# Side-chain swaps in a minibinder for a Yinghuangia peptidoglycan-binding protein

The surface covered by this binder was a largely nonpolar stretch of helix, bordered by loops carrying aromatic and charged side chains. It belonged to a peptidoglycan-binding protein from Yinghuangia, and the sequence used may represent just one domain. All structures and binding outcomes here came from prediction, not experiment.

Target sequence: MSARKRFAAIGLSATMLSGVGVALTATDAAAATYACNYTRTTNPYRTYAGHYSGSTHIPTKGSWSKANIEAQCLLKKDGWNPGPIDGIYGDQTLSAVMYMQARYGIGIDGYMGPESWPILRYFA

Starting binder, 75 residues: SAAELRRLRRIERELKETLRRMRDYRRRLAAGRPPPSDAAGRYVAALAARMGTDEMIRRLERMIADTQRKIAALQ

Folding the sequences together gives this model.
């Protein structure tokens, strides 16, 4: 296992900003972002980003999940702007899903779900 | 590119159709009429329940305007 790449980036930003006496609390810590570890199967053709492999997750707006990280990665790869890859299903991610749903002729509700997952994985 | 323009025009069409349906749903509510009971009516009612009718309309309007700006930039 190698989470070194992601942790090193987070660690660098935290340590480099601690120069003042503003209590070395995590008040200025950047929000965590995640790498997109893209792979693709060929039977069937599906793209994965290494955070969630299922097809049934339905997010709650504002929630954090590994499935949200996966969606954000796939949306970015397919050319949509999901905002930061932070696992938070915020307004930017919701809008990116709406654009993707519009492009592929699926119901435009702004939420990943069983109809959207296989389509996004195929085209990403 | 031509491919990008085709992608954007499809997005615009789908967003406009969804907006038309949401506005029809809003008119039904204002008139005191029941929502349609068919599959399309259930779909629109579900959208309204998750996001709110007016919020969904505002978001669709903003997305259409943004899409139209992108199309204009490619002319």
């Amino acid at each position: 296992m190698s989470a070194r790449k992601r942790f090193a980036a987070i660690g660098l930003s935290a340590t480099m900003l601690s120069g003042v006496g503003v209590a070395l609390t995590a008040t200025d810590a950047a929000a965590a972002t995640y790498a997109c570890n893209y792979t693709r199967t060929t039977n069937p053709y599906r793209t994965y980003a290494g955070h969630y492999s299922g097809s049934t997750h339905i997010p709650t707006k504002g929630s954090w999940s590994k499935a949200n990280i996966e969606a954000q990665c796939l949306l970015k790869k397919d050319g949509w702007n999901p905002g930061p890859i932070d696992g938070i299903y915020g307004d930017q991610t919701l809008s990116a899903v709406m654009y993707m749903q519009a492009r592929y002729g699926i119901g435009i509700d702004g939420y990943m779900g069983p109809e959207s997952w296989p389509i996004l994985r195929y085209f990403a | 590119s031509a491919a990008e323009l085709r992608r954007l025009r499809r997005i615009e069409r789908e967003l406009k159709e969804t907006l038309r349906r949401m506005r029809d749903y809003r008119r039904r509510l204002a008139a005191g009429r029941p929502p349609p009971s068919d599959a399309a009516g259930r779909y629109v009612a579900a959208l309204a329940a998750r996001m709110g009718t007016d919020e969904m309309i505002r978001r669709l309007e903003r997305m259409i305007a943004d899409t139209q700006r992108k199309i204009a930039a490619l002319q």

The binder's first helix lay against the target's Trp80, Tyr99, Ala102 and Arg103. Its second reached the loop around Asp109, and its third crossed Leu94, Met98 and Tyr99. Each mutant carried swaps in the binder and was compared with the reference, meaning the best design up to that point, initially the starting one.

## R50L

R50L likely disfavored complex formation, and strongly. Arg50, in the binder's second helix, had formed a salt bridge with the target's Asp109 and rested against Tyr111. The mutant could not be placed reliably. Leucine is shorter and uncharged, which may suit this polar, aromatic loop poorly.

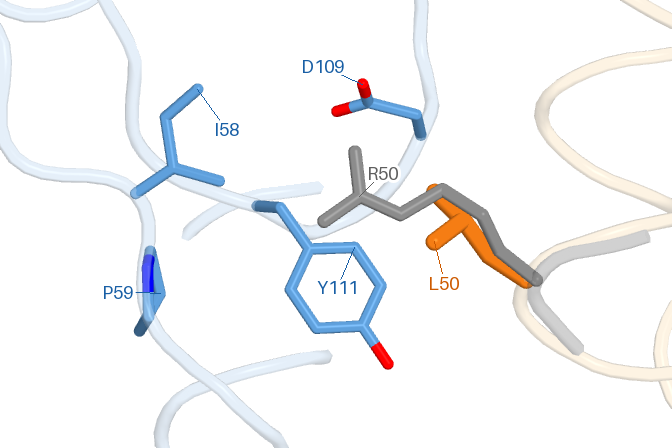
R50L laid onto the reference pose near the target's Asp109 and Tyr111, with the old side chain gray, the new one orange and target residues blue. Dashes in these pictures mark polar contacts in a single prediction; the discussion ignores those that don't recur across predictions.

## R7Y and M63F

R7Y and M63F, placed in the reference, shifted predicted binding very unfavorably. The binder's Arg7 had lain against the target's Trp80 and Arg103, and its Met63 against Met98 and Tyr99. Tyrosine removed a close pairing of positive charges, yet no dependable binding mode emerged. Either rigid ring may have fitted badly.

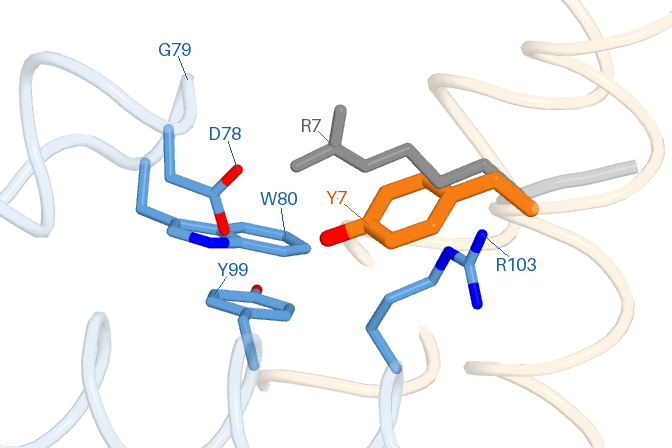
R7Y overlaid on the reference pose beside the target's Trp80 and Arg103.

## Y43I and M63R

Computed binding for Y43I with M63R was far weaker. Tyr43, in the binder's second helix, had touched the target's Gly107 and hydrogen-bonded to the backbone of Ile108. Isoleucine's side chain cannot make that bond, while arginine at 63 brought charge to the target's Met98 and Tyr99. The pose became uncertain, and the two effects could not be separated.

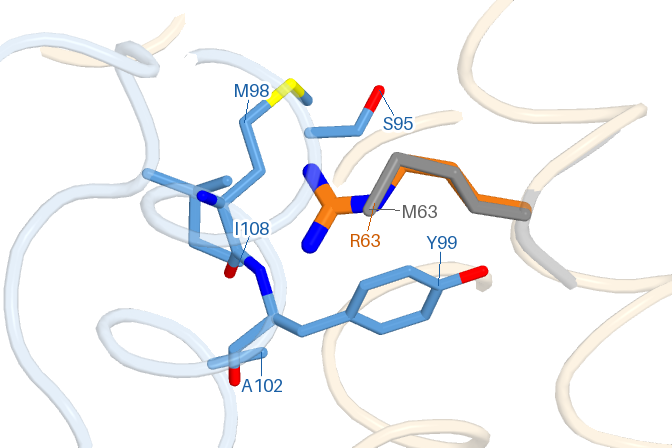
M63R overlaid on the reference pose near the target's Met98 and Tyr99.

## L15Y and M63F

Our calculations indicated that L15Y with M63F strongly disfavored complex formation. Leu15, in the binder's first helix, had sat against the target's Ala102, about a helical turn from the patch under binder Met63. No clear arrangement was found, perhaps because the added rings crowded this face of the target helix.

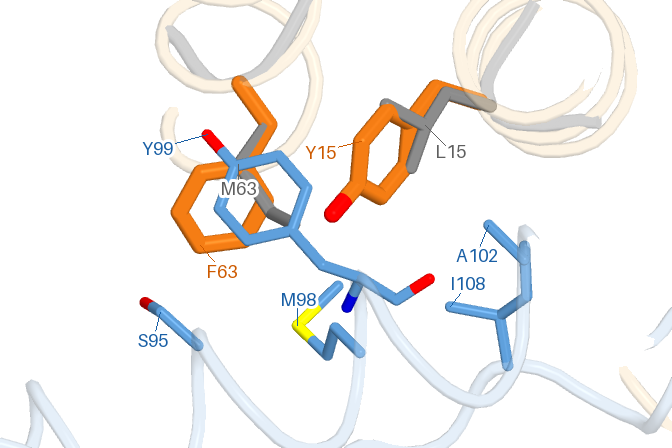
L15Y and M63F overlaid on the reference pose by the target's Met98, Tyr99 and Ala102.

## R7Y and L15K

I'd call R7Y with L15K a heavy loser for predicted binding. Both swaps fell in the binder's first helix, at its contacts with the target's Trp80, Arg103 and Ala102, and the mutant had no trustworthy pose. Lysine would be costly to bury against alanine, although the tyrosine could also have been responsible.

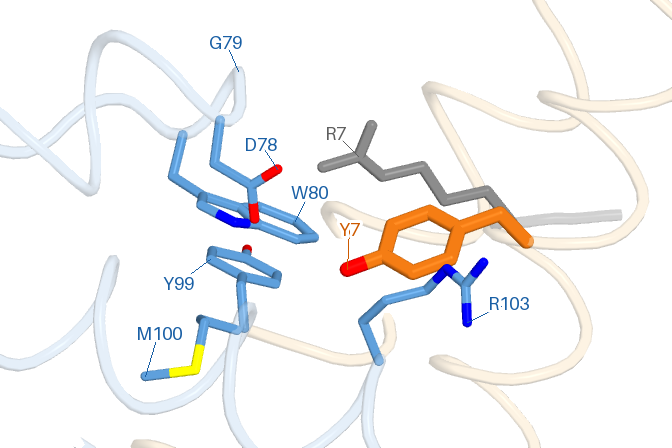
R7Y overlaid on the reference pose near the target's Trp80, Tyr99 and Arg103.

## R10K and Y43A

When R10K and Y43A were modeled, the complex was stabilized. The binder's Arg10 had hydrogen-bonded to the backbone of the target's Arg103, close to its like charge, whereas lysine only grazed Ala102, Arg103 and Gly105. Ala43 gave up tyrosine's hold on the target loop. Elsewhere, binder Leu15 gained contact with Tyr99 and binder Arg7 left Trp80.

Eased repulsion or better seating may have helped, but the contacts did not single out either swap. Both were carried into the new reference.

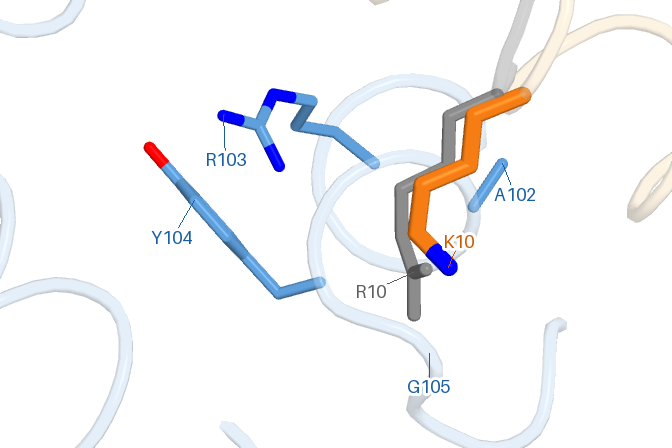
R10K beside the target's Ala102, Arg103 and Gly105.

## T67L

T67L likely disfavored complex formation by a wide margin. Thr67, in the binder's third helix, had only brushed the target's Tyr99, and leucine made no lasting contact. Binder Met63 gained a backbone hydrogen bond to Tyr99, while binder Ile11 lost touch with that ring. These small changes did not explain so large a loss.

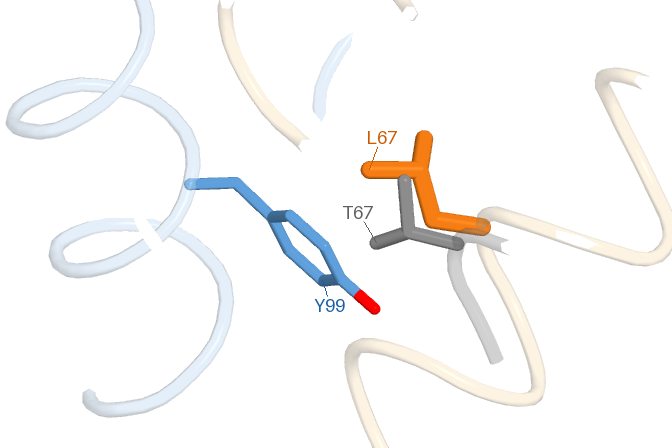
T67L near the target's Tyr99.

## R59P

Placed in the reference, R59P shifted predicted binding sharply for the worse. The binder's Arg59 had made a salt bridge with the target's Asp91 and a hydrogen bond to Ser95, while lying on Leu94 and Met98 near the like-charged Lys61. The mutant found no settled position. Proline lacks a backbone amide hydrogen and may have distorted the third helix.

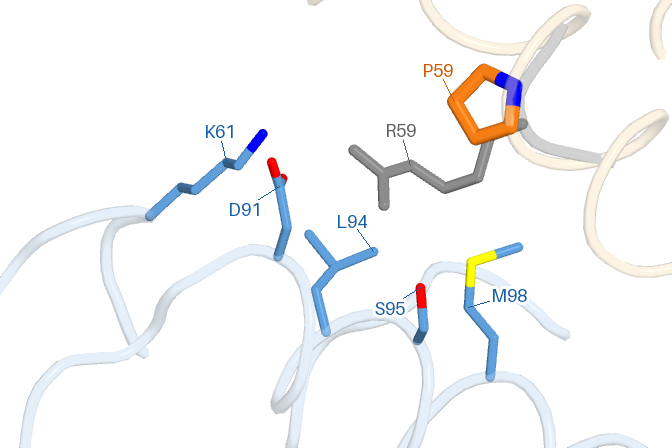
R59P overlaid on the reference pose among the target's Asp91, Leu94, Ser95 and Met98.

## I11V

Computed binding for I11V was weaker. Ile11, in the binder's first helix, had touched the target's Trp80, Tyr99, Ala102 and Arg103. Valine, one carbon smaller, kept the others but no longer reached Trp80. Binder Arg7 regained contact with that ring, apparently without making up for the lost nonpolar packing.

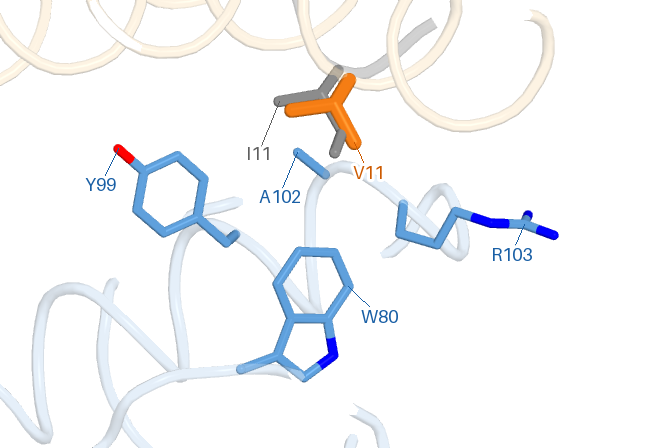
I11V among the target's Trp80, Tyr99, Ala102 and Arg103.

## R59W and M63I

Our calculations indicated that R59W with M63I greatly disfavored complex formation. These positions, a turn apart in the binder's third helix, had covered the target from Asp91 to Tyr99. No reliable complex was obtained. Tryptophan's bulk or isoleucine's branching close to the backbone could have spoiled the fit.

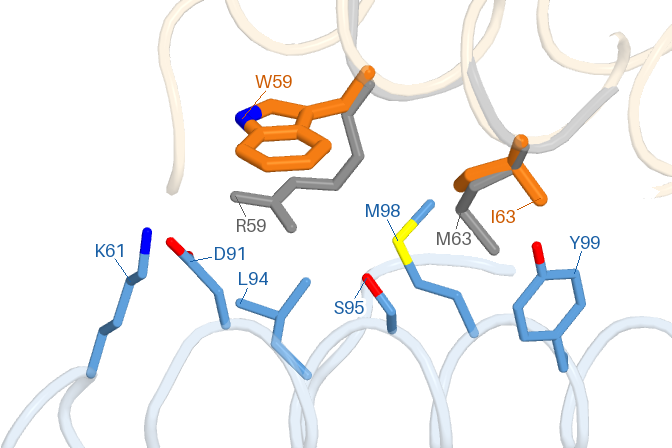
R59W and M63I overlaid on the reference pose along the target's Asp91, Leu94, Met98 and Tyr99.

## L47N and R59S

I'd call L47N with R59S a major loser for predicted binding. Leu47, in the binder's second helix, had leaned on the target's Asp109, and binder Arg59 had covered Leu94 and Met98 alongside its polar bonds. The mutant's placement was unresolved. Both replacements are polar and weaker helix formers, so packing or helix stability may have suffered.

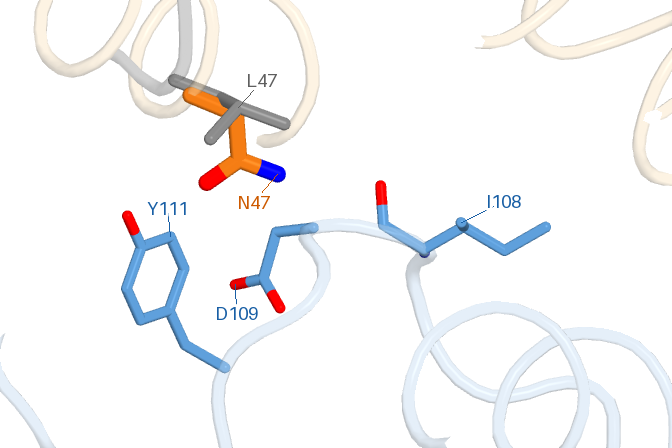
L47N overlaid on the reference pose by the target's Ile108, Asp109 and Tyr111.

## L15N

When L15N was modeled, the complex was severely destabilized. The binder's Leu15 had rested on the target's Tyr99 and Ala102, and asparagine left no convincing pose. This lone swap showed that the position mattered, probably because a polar amide is a poor substitute for leucine on a nonpolar surface.

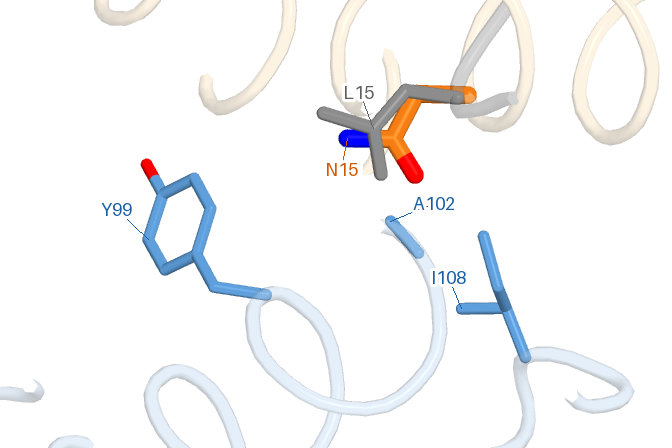
L15N overlaid on the reference pose near the target's Tyr99 and Ala102.

## L15P and E55P

L15P with E55P likely disfavored complex formation strongly. The swaps removed binder Leu15 from the target's Tyr99 and Ala102, along with the salt bridge from binder Glu55 to the target's Lys61. With no firm pose to inspect, either lost contact was suspect, as were the prolines in the first and third helices.

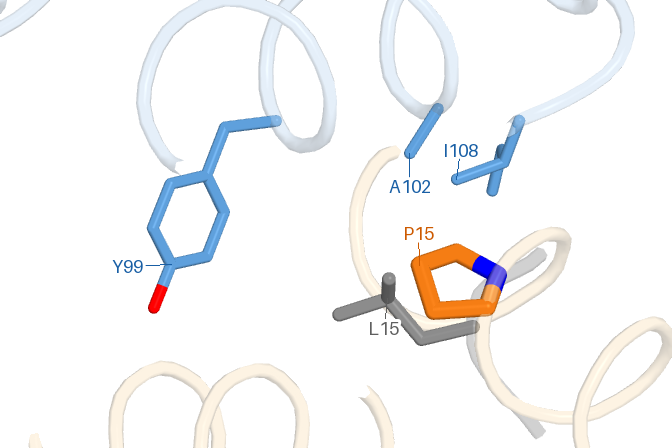
L15P overlaid on the reference pose beside the target's Tyr99 and Ala102.

## L15Q and M51W

L15Q and M51W, placed in the reference, shifted predicted binding very unfavorably. Met51, in the binder's second helix, had touched the target's Leu94, and the mutant could not be positioned with confidence. Glutamine, like asparagine, offered an amide to the target's Tyr99 and Ala102, but this pair alone could not clear the tryptophan.

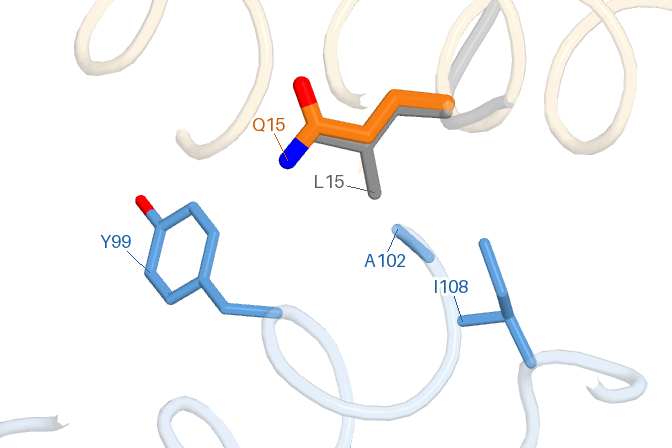
L15Q overlaid on the reference pose by the target's Tyr99, Ala102 and Ile108.

## M51W

Computed binding for M51W alone was tighter. Where the binder's methionine had touched only the target's Leu94, tryptophan also reached Lys61 and Tyr89, and binder Leu47 gained Met98 and Ile108. The broad ring probably covered more surface at this edge. This mutant became the reference, and it pointed to L15Q as the trouble in the previous pair.

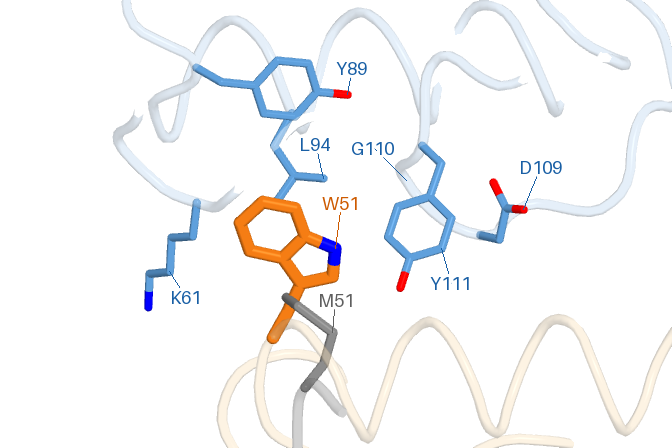
M51W against the target's Lys61, Tyr89 and Leu94.

## W51L and R59L

Our calculations indicated that W51L with R59L favored complex formation. Binder Leu51 kept the target's Leu94 but released Lys61 and Tyr89. Binder Leu59 gave up arginine's bonds to Asp91 and Ser95, and only skimmed Leu94 and Met98. Meanwhile, binder Arg50 gained packing on Tyr89 and a backbone hydrogen bond to Lys61, and binder Ala43 met Asp109.

The second helix may have settled more closely onto the loops, though neither swap could be credited alone. Arg59's salt bridge was dispensable here, suggesting that the earlier losses involving that position had other causes. Both leucines joined the reference.

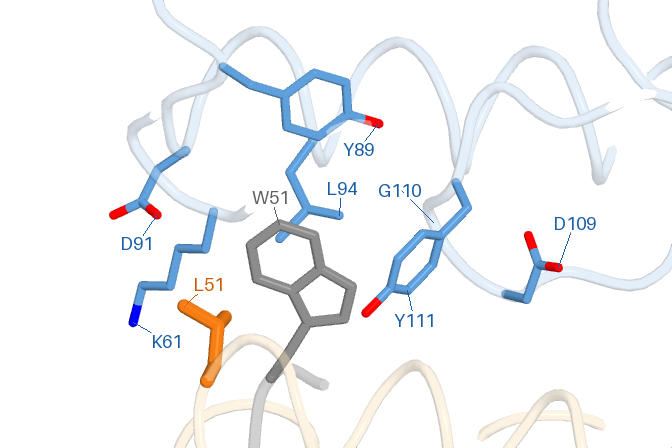
W51L near the target's Lys61, Tyr89 and Leu94.

## K10W and I11Y

I'd call K10W with I11Y a serious loser for predicted binding. The binder's Lys10 had lain against the target's Arg103, and its Ile11 among Trp80, Tyr99, Ala102 and Arg103. No credible pose remained. Adjacent large rings may have overfilled the space, though either could have been enough.

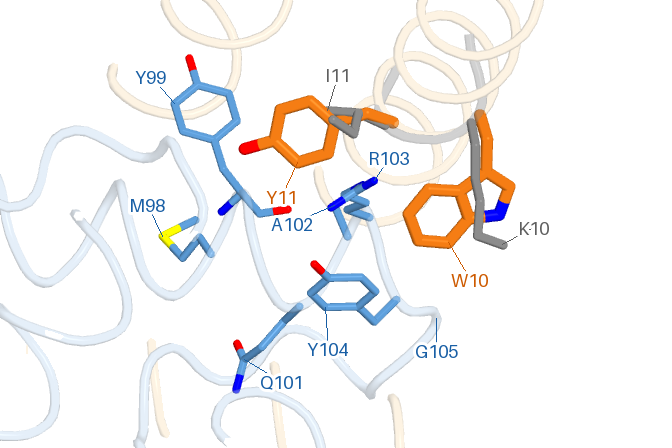
K10W and I11Y overlaid on the reference pose by the target's Tyr99, Ala102 and Arg103.

## M63I

When M63I was modeled alone, the complex was greatly destabilized. The binder's Met63 had packed against the target's Ser95, Met98 and Tyr99, with a backbone hydrogen bond to Tyr99. The mutant adopted a different pose, in which isoleucine kept Met98 and Tyr99, reached Ala102 and Ile108, and lost Ser95 and the bond. Every mutant altered here fared badly, suggesting that methionine's flexible, unbranched chain suited the site.

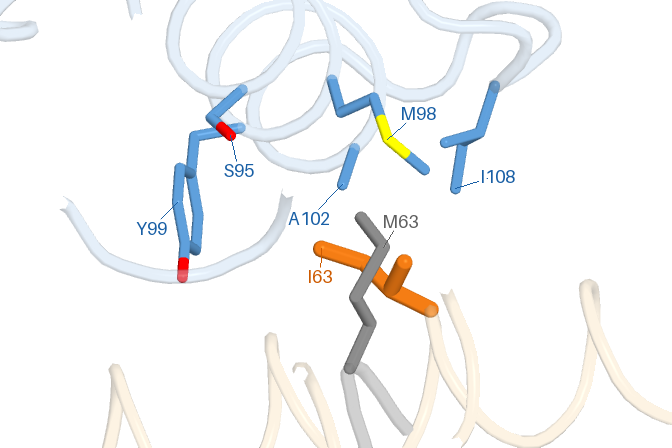
M63I with the target's Ser95, Met98, Tyr99, Ala102 and Ile108.

## What the predictions favored on this target

The best design carried R10K, Y43A, M51L and R59L. It had a confidently modeled interface and far better predicted binding than the start.

Final binder: SAAELRRLRKIERELKETLRRMRDYRRRLAAGRPPPSDAAGRAVAALAARLGTDEMIRLLERMIADTQRKIAALQ

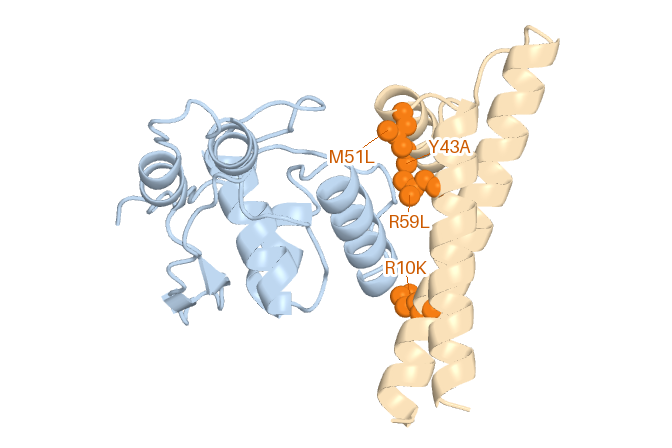
The final complex, with the target pale blue, the binder pale orange and side chains that differ from the start as orange spheres.

The predictions favored well-fitted nonpolar side chains along the target helix: binder Ile11 between Trp80 and Ala102, Leu15 on Tyr99, and Met63 across Met98 and Tyr99. Binder Leu47, Met56 and Leu60 also covered Met98, although none was tested alone. At the loops, they favored arginine at binder position 50, finally lying against the target's Tyr89, Gly110 and Tyr111, and a nonpolar residue at 51 on Leu94. Lysine at 10, alanine at 43 and leucine at 59 were favored within their pairs, despite giving up polar bonds.

The predictions argued against shortening binder Ile11, putting a polar residue at 15, replacing Met63, or using leucine at 50 or 67. Prolines within the helices, and aromatic rings at 7, 10, 11, 15 or 59, were also disfavored, although the rings were only tried alongside other swaps.